Client: The target is a BrnT family toxin from Jiella, possibly just one domain of it: MTFDWDEGKRRWLIDDRKIDFEDMKALFDGRPRLSYSYPRDGEDRTVSLGEINGRLFAVVWMWRGTTLWMITARRAWKREERHYLDMVERH

The starting minibinder is: MEKLKNLLLGQIEKSGVNTPELQEVKEKIKKAKSEAELAKLLEKAADEAEKNLPANEPLIDVLIILYYMAVPQ

Modelled complex:
Amino acid sequence: MTFDWDEGKRRWLIDDRKIDFEDMKALFDGRPRLSYSYPRDGEDRTVSLGEINGRLFAVVWMWRGTTLWMITARRAWKREERHYLDMVERH
Amino acid sequence: MEKLKNLLLGQIEKSGVNTPELQEVKEKIKKAKSEAELAKLLEKAADEAEKNLPANEPLIDVLIILYYMAVPQ
Repeated sequence: MTFDWDEGKRRWLIDDRKIDFEDMKALFDGRPRLSYSYPRDGEDRTVSLGEINGRLFAVVWMWRGTTLWMITARRAWKREERHYLDMVERH
Repeated sequence: MEKLKNLLLGQIEKSGVNTPELQEVKEKIKKAKSEAELAKLLEKAADEAEKNLPANEPLIDVLIILYYMAVPQ
């Protein structure tokens, strides 16, 4: 699986949210993940929730060809943590 | 820009949620002038809803979804 992103957005996320897209690749290594998709301007966007180093993160991404293109990332809201934990506890 | 607003407003209608808080958000969406402004107002709305409303309030899920739909590339 190939990952890519806008370097300017990566820099902003590091500076303003202390989140690096490089670290978010771990969400896609086979660990438990909750994902859902939305249409946007003819392109589907996917949000994936997963745990990295004991914290829950959300990554917004889309396919660009066969590349997983990361749009943004943030610490998950408490509501999203609830949904994630409900999914994990059922399986 | 108007296409994104229509997607957001359509998502609100599909949700079936109709609260004064959401009506206020709809008006802000209509007035926004950029994708960055939309994402910012929706993130703030989601944060405030999570802080001020019961944890199971459906409005919180709607606002989170709207935020993710609006985020600039």

Consultant: The structures and binding effects discussed here are all computed predictions rather than measurements.

Client: The first design has lysine in place of Glu50 and valine in place of Pro72. Glu50 rests against the target's Trp77 and Lys78 and hydrogen-bonds to the backbone of Lys78 and Arg79. Pro72 makes a backbone hydrogen bond to the target's Lys9. What happens?

Consultant: Predicted affinity decreases sharply, and no reliable binding arrangement emerges. Lysine beside the target's Lys78 and Arg79 may be repelled, although the valine could also be responsible.

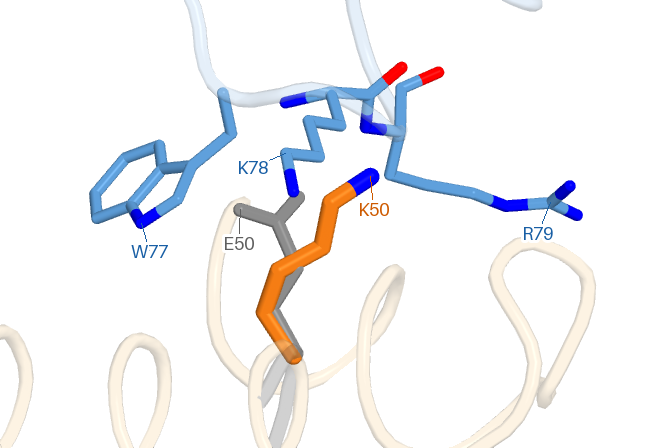
Lysine in place of Glu50, overlaid on the earlier pose near the target's Trp77, Lys78 and Arg79, with the old side chain gray, the new one orange and target residues blue. The close-ups each come from a single predicted structure, whose polar contacts are dashed; the text goes by what most predictions agree on, which may be fewer bonds.

Client: Back on the starting design, what about alanine in place of Ile65 and leucine in place of Met69? Ile65 has no lasting contact, while Met69 lies against the target's Tyr38 and makes a backbone hydrogen bond to its Arg40.

Consultant: The pair is predicted to stabilize the complex, making this the best design so far. Leu69 keeps both contacts and adds a backbone bond to the target's Arg45, Ala65 grazes Tyr38, and Pro72 loses its bond to the target's Lys9. Leucine, less flexible than methionine, may seat the helix end better, but either edit could contribute.

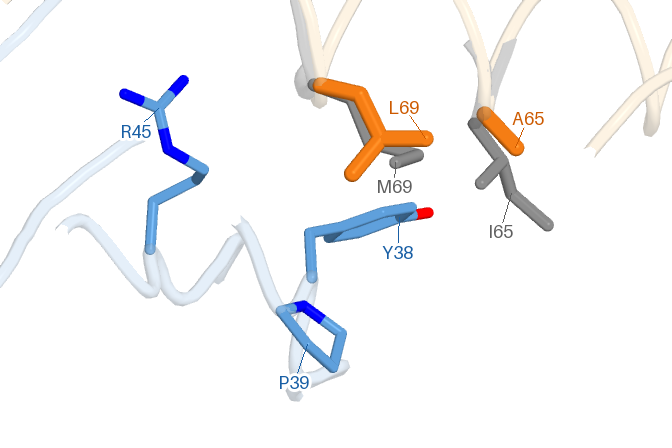
Leucine in place of Met69 and alanine in place of Ile65, with the target's Tyr38, Pro39 and Arg45.

Client: Building on that, take phenylalanine in place of Tyr68 and valine in place of Ala70. Tyr68 nestles among the target's Tyr38, Val47, Val60, Trp77 and Glu80, hydrogen-bonding to Glu80 and, through its backbone, to Arg45. Ala70 only brushes the target's Arg40 and Arg45.

Consultant: There is a large decrease in predicted affinity. Phe68 still touches the target's Val47, Val60 and Glu80, but loses the other contacts and both hydrogen bonds. Val70 remains peripheral. The missing hydroxyl is a plausible cause, though valine also suits a helix less well than alanine.

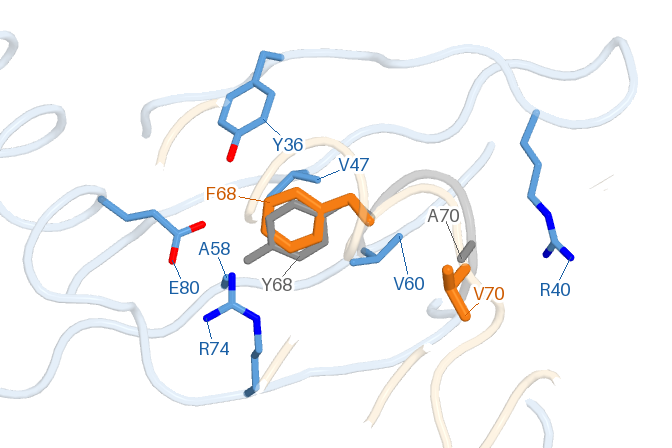
Phenylalanine in place of Tyr68 and valine in place of Ala70, with target residues including Arg40, Val47, Val60 and Glu80.

Client: And phenylalanine in place of Leu4, with alanine in place of Gln73? Leu4, in the first helix, leans on the target's Arg40, and Gln73, in the tail, on its Met62.

Consultant: These edits are predicted to destabilize the complex greatly. Phe4 still meets the target's Arg40, but the binder's Leu7 no longer does, and Ala73 only skims the target's Arg45, Trp69 and Ile71. The ring may crowd its neighbors while the shortened tail residue loses grip.

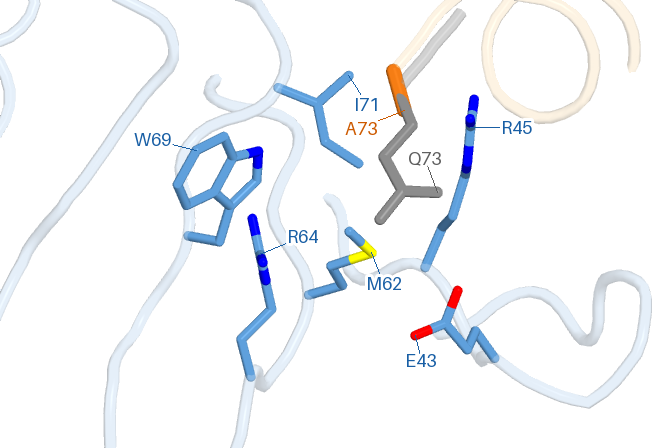
Alanine in place of Gln73, with target residues including Arg45, Met62, Trp69 and Ile71.

Client: What about alanine in place of Glu35 and glutamate in place of Pro72? Glu35 forms a salt bridge with the target's Arg40, and Pro72 lightly touches its Lys9 and Ile71.

Consultant: Predicted affinity increases, so this becomes the best design so far. Ala35 makes no lasting contact, but Glu72 takes over the salt bridge, rests against Arg40 and makes a backbone bond to Lys9. Elsewhere, the binder's Glu57 gains a salt bridge to the target's Arg79. Pairing Arg40 from the tail may anchor that end enough to offset Glu72's closeness to the target's negative Glu43, though neither edit is tested alone.

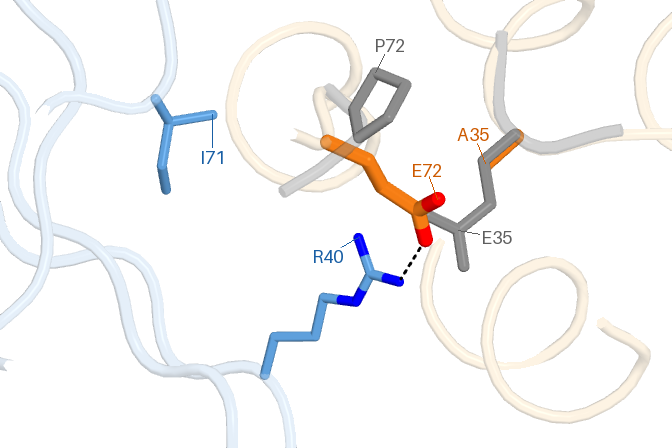
Glutamate in place of Pro72 and alanine in place of Glu35, with the target's Arg40 and Ile71.

Client: From there, consider valine in place of Ala46 and aspartate in place of Glu57. Ala46 sits against the target's Trp77, and Glu57 bridges to its Arg79 and Arg82.

Consultant: The predicted effect is to destabilize the complex. Val46 still touches Trp77, but Asp57 has no stable contact, probably because it is one carbon too short. The binder's Asp47 also loses a salt bridge to the target's Arg74.

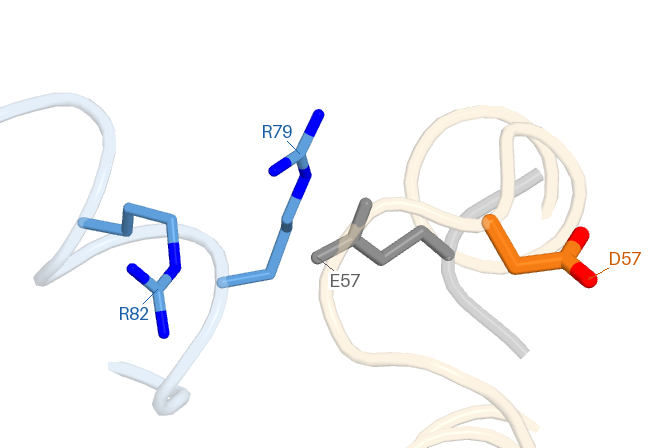
Aspartate in place of Glu57, with the target's Arg79 and Arg82.

Client: Suppose valine in place of Ala46 comes with valine in place of Gln73. In the best design so far, Gln73 hydrogen-bonds to the target's Arg64 and lies against its Trp69.

Consultant: Predicted affinity decreases. Val46 stays on the target's Trp77, while Val73 shifts to its Met62 and Ile71 and cannot supply the side-chain hydrogen bond. The binder's first helix also loses its contacts with the target's Arg40 and Asp41. Either edit could be responsible.

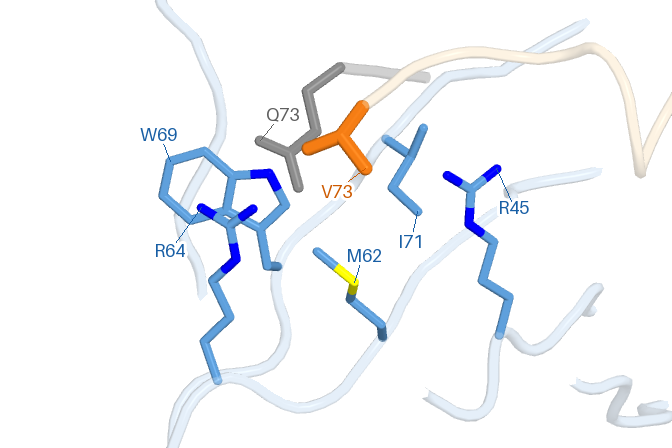
Valine in place of Gln73, with the target's Arg45, Met62, Arg64, Trp69 and Ile71.

Client: How about phenylalanine in place of Leu4 together with aspartate in place of Glu57, the residues touching the target's Arg40 and its Arg79 and Arg82, respectively?

Consultant: Predicted affinity decreases steeply. Phe4 keeps its contact, but the binder's Leu7 again leaves Arg40, and Asp57 reaches neither of its arginines. Two separate parts of the interface seem to weaken together.

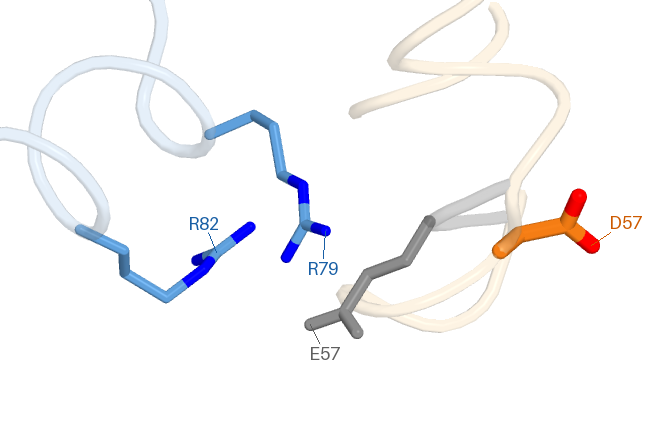
Aspartate in place of Glu57, beside the target's Arg79 and Arg82.

Client: What of arginine in place of Lys30, which has no regular target contact, plus valine in place of Ala46, against the target's Trp77?

Consultant: This combination is predicted to destabilize the complex. Arg30 makes no contact either, and Val46 remains on Trp77, but the bridge from the binder's Asp47 to the target's Arg74 disappears. Suspicion falls on valine, whose branching may disturb the helix here.

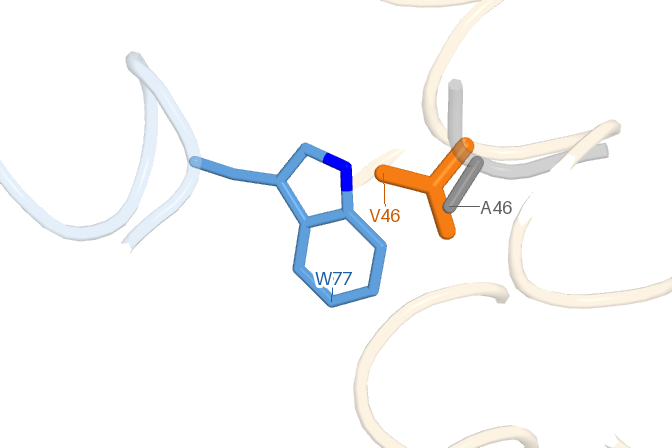
Valine in place of Ala46, with the target's Trp77.

Client: And valine in place of Ala46, at that same tryptophan, with leucine in place of Val62, which has no lasting target contact?

Consultant: Again, predicted affinity decreases. Leu62 gains no contact and Val46 keeps its own, while the binder's Lys3 and Asp47 lose their bridges to the target's Asp41 and Arg74. The repetition suggests that the spot beside Trp77 suits a smaller residue.

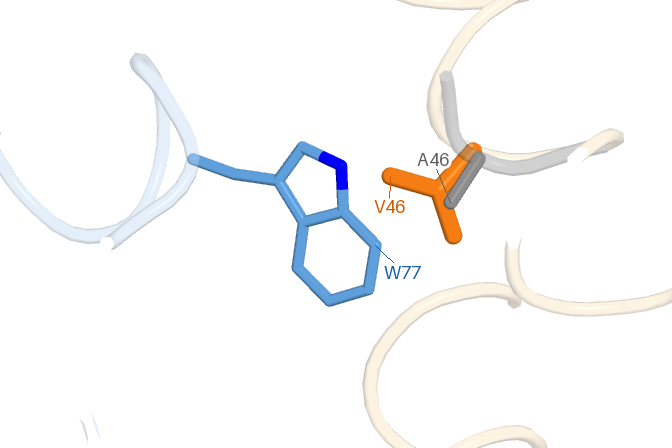
Valine in place of Ala46, beside the target's Trp77.

Client: Consider aspartate in place of Glu57 and isoleucine in place of Leu69. Glu57 pairs with the target's Arg79 and Arg82, and Leu69 touches its Tyr38 and makes backbone bonds to its Arg40 and Arg45.

Consultant: The edits are predicted to destabilize the complex. Ile69 preserves all of leucine's contacts, whereas Asp57 loses its partners, so the shorter acid is the likelier cause.

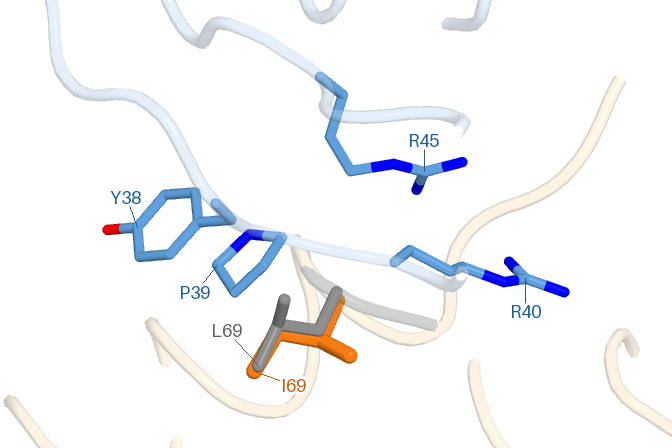
Isoleucine in place of Leu69, with the target's Tyr38, Pro39, Arg40 and Arg45.

Client: What about leucine in place of Ala46 and tryptophan in place of Tyr67? Both old residues contact the target's Trp77, and Tyr67 also hydrogen-bonds to its Arg17.

Consultant: A large decrease in affinity is predicted, and the binder's placement becomes too uncertain to assign contacts. Two enlarged side chains may overcrowd the space around Trp77.

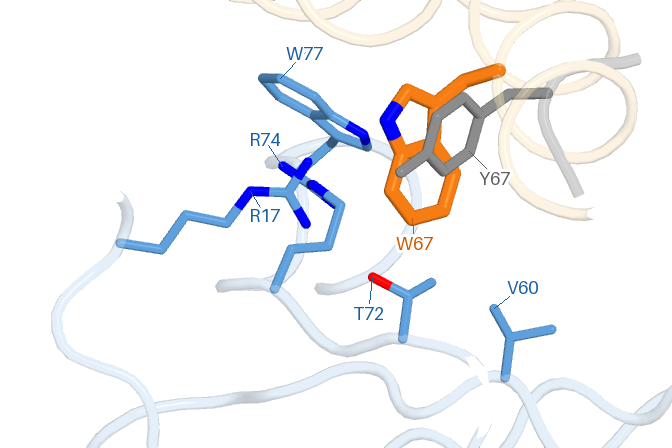
Tryptophan in place of Tyr67, with target residues including Arg17, Arg74 and Trp77.

Client: And phenylalanine in place of Leu4, on the target's Arg40, with valine in place of Ala46, on its Trp77?

Consultant: That is predicted to destabilize the complex severely. Both new residues keep those contacts, but the binder's Glu72 no longer rests against Arg40, and its Asp47 loses the bridge to the target's Arg74. The contacts hardly explain so large an effect, though every design with Phe4 shows one.

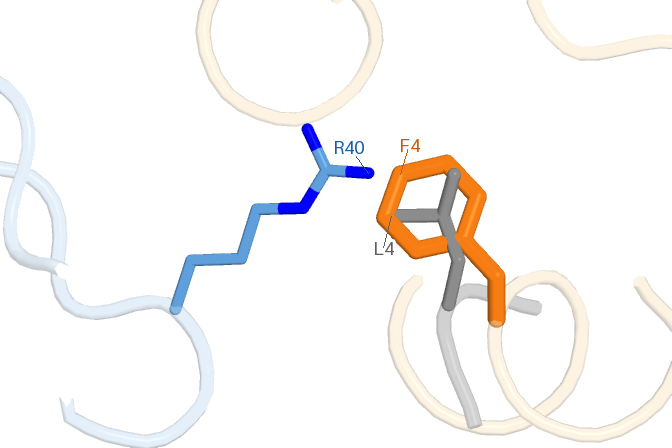
Phenylalanine in place of Leu4, with the target's Arg40.

Client: Take leucine in place of the binder's Glu43 and threonine in place of Tyr68. Glu43 bridges to the target's Arg17 and Arg74 and touches its Trp77. Tyr68 sits among the target's Tyr38, Val47 and Val60 and bonds to its Glu80 and Arg45.

Consultant: Predicted affinity decreases drastically, with no trustworthy bound arrangement. Leucine cannot form salt bridges, and threonine is probably too small to fill the tyrosine's pocket. Either loss might suffice.

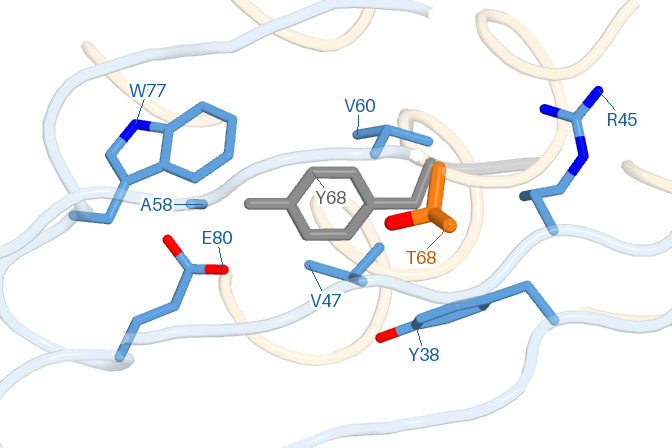
Threonine in place of Tyr68, overlaid on the earlier pose, with target residues including Tyr38, Val47, Val60 and Glu80.

Client: What about serine in place of Asp47 and isoleucine in place of Tyr67? Asp47 bridges to the target's Arg74 and hydrogen-bonds to its Trp77, while Tyr67 touches that tryptophan and bonds to the target's Arg17.

Consultant: The pair is predicted to destabilize the complex greatly, leaving its geometry uncertain. Losing both a negative charge and an aromatic hydroxyl presumably leaves these arginines short of partners.

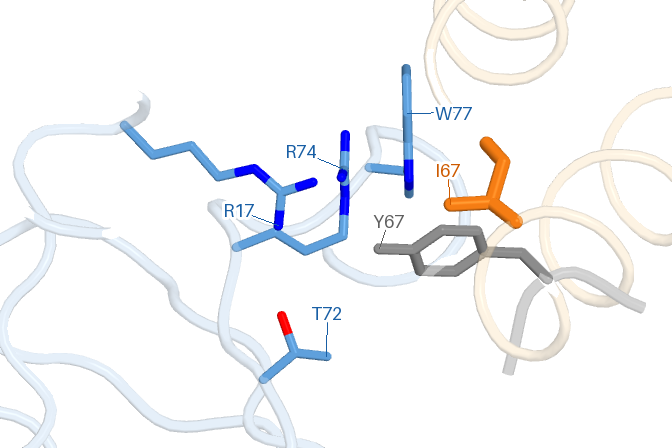
Isoleucine in place of Tyr67, with the target's Arg17, Thr72, Arg74 and Trp77.

Client: At those same positions, what about leucine in place of Asp47 and histidine in place of Tyr67?

Consultant: Here too the decrease in predicted affinity is large. Both new residues lie against the target's Trp77, but the old polar bonds vanish, as do the bridges from the binder's Glu43 to the target's Arg17 and Arg74. Covering the tryptophan apparently cannot replace that network.

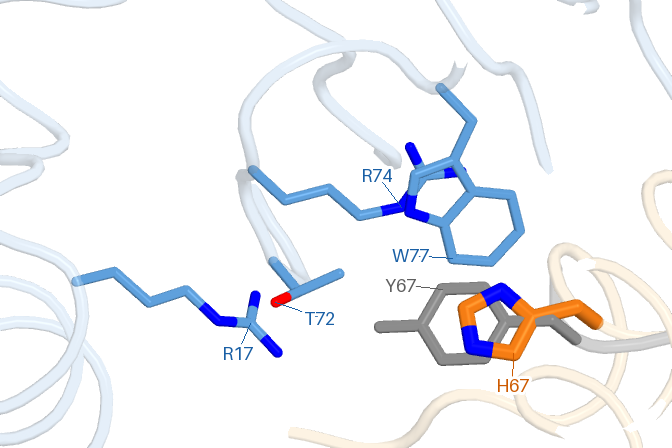
Histidine in place of Tyr67, with the target's Arg17, Thr72, Arg74 and Trp77.

Client: How about tryptophan in place of Leu4 and glutamine in place of Glu72? Both old residues rest on the target's Arg40, and Glu72 adds the salt bridge there and a backbone bond to the target's Lys9.

Consultant: Predicted affinity decreases sharply. Trp4 has no lasting contact, and Gln72 moves to the target's Tyr38 and Arg45. The binder's Tyr68, Leu69 and Gln73 each lose a hydrogen bond. Bulk at position 4 and lost charge at 72 may both loosen the hold on Arg40.

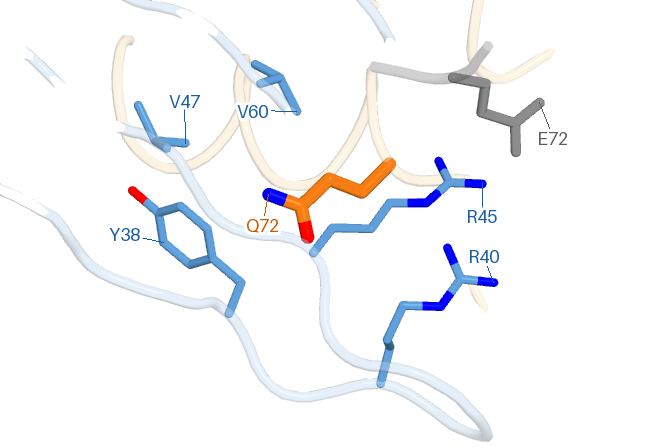
Glutamine in place of Glu72, with the old binder overlaid on the new pose and target residues including Tyr38, Arg40 and Arg45.

Client: Which design is best overall?

Consultant: The one carrying alanine in place of Glu35 and Ile65, leucine in place of Met69 and glutamate in place of Pro72. Its predicted affinity increases greatly over the start, and its interface is modelled with confidence.

Its sequence is: MEKLKNLLLGQIEKSGVNTPELQEVKEKIKKAKSAAELAKLLEKAADEAEKNLPANEPLIDVLIALYYLAVEQ

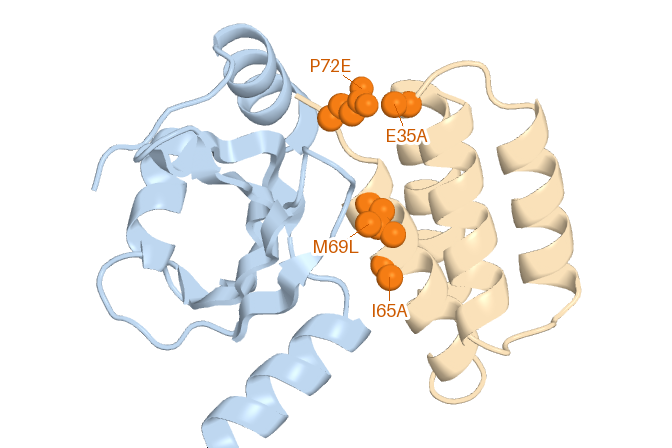
The whole final complex, with the target pale blue, the binder pale orange and side chains that differ from the start as orange spheres.

Client: What does this target want from a binder?

Consultant: The predictions favor acids that reach its basic residues: the binder's Glu43 and Asp47 at the target's Arg17 and Arg74, Glu50 by Lys78, Glu57 and Asp61 at Arg79, and Glu72 at Arg40. Around the target's Trp77, they favor the binder's small Ala46, nonpolar Ile64 and Tyr67, whose hydroxyl can reach the target's Arg17. The binder's Tyr68 fills the pocket by the target's Val47 and Val60 and bonds to its Glu80. Leucines suit binder positions 4 and 7, against the target's Arg40, and 69, against its Tyr38, while the binder's Gln73 offers a polar partner for the target's Arg64.

The edits to avoid are aromatic rings at binder position 4, larger residues at 46, a shorter acid at 57, replacing either tyrosine, and neutralizing or reversing the acids at 43, 47, 50 and 72. Because all edits come in pairs, these preferences are inferences, best supported where the same pattern recurs with different partners.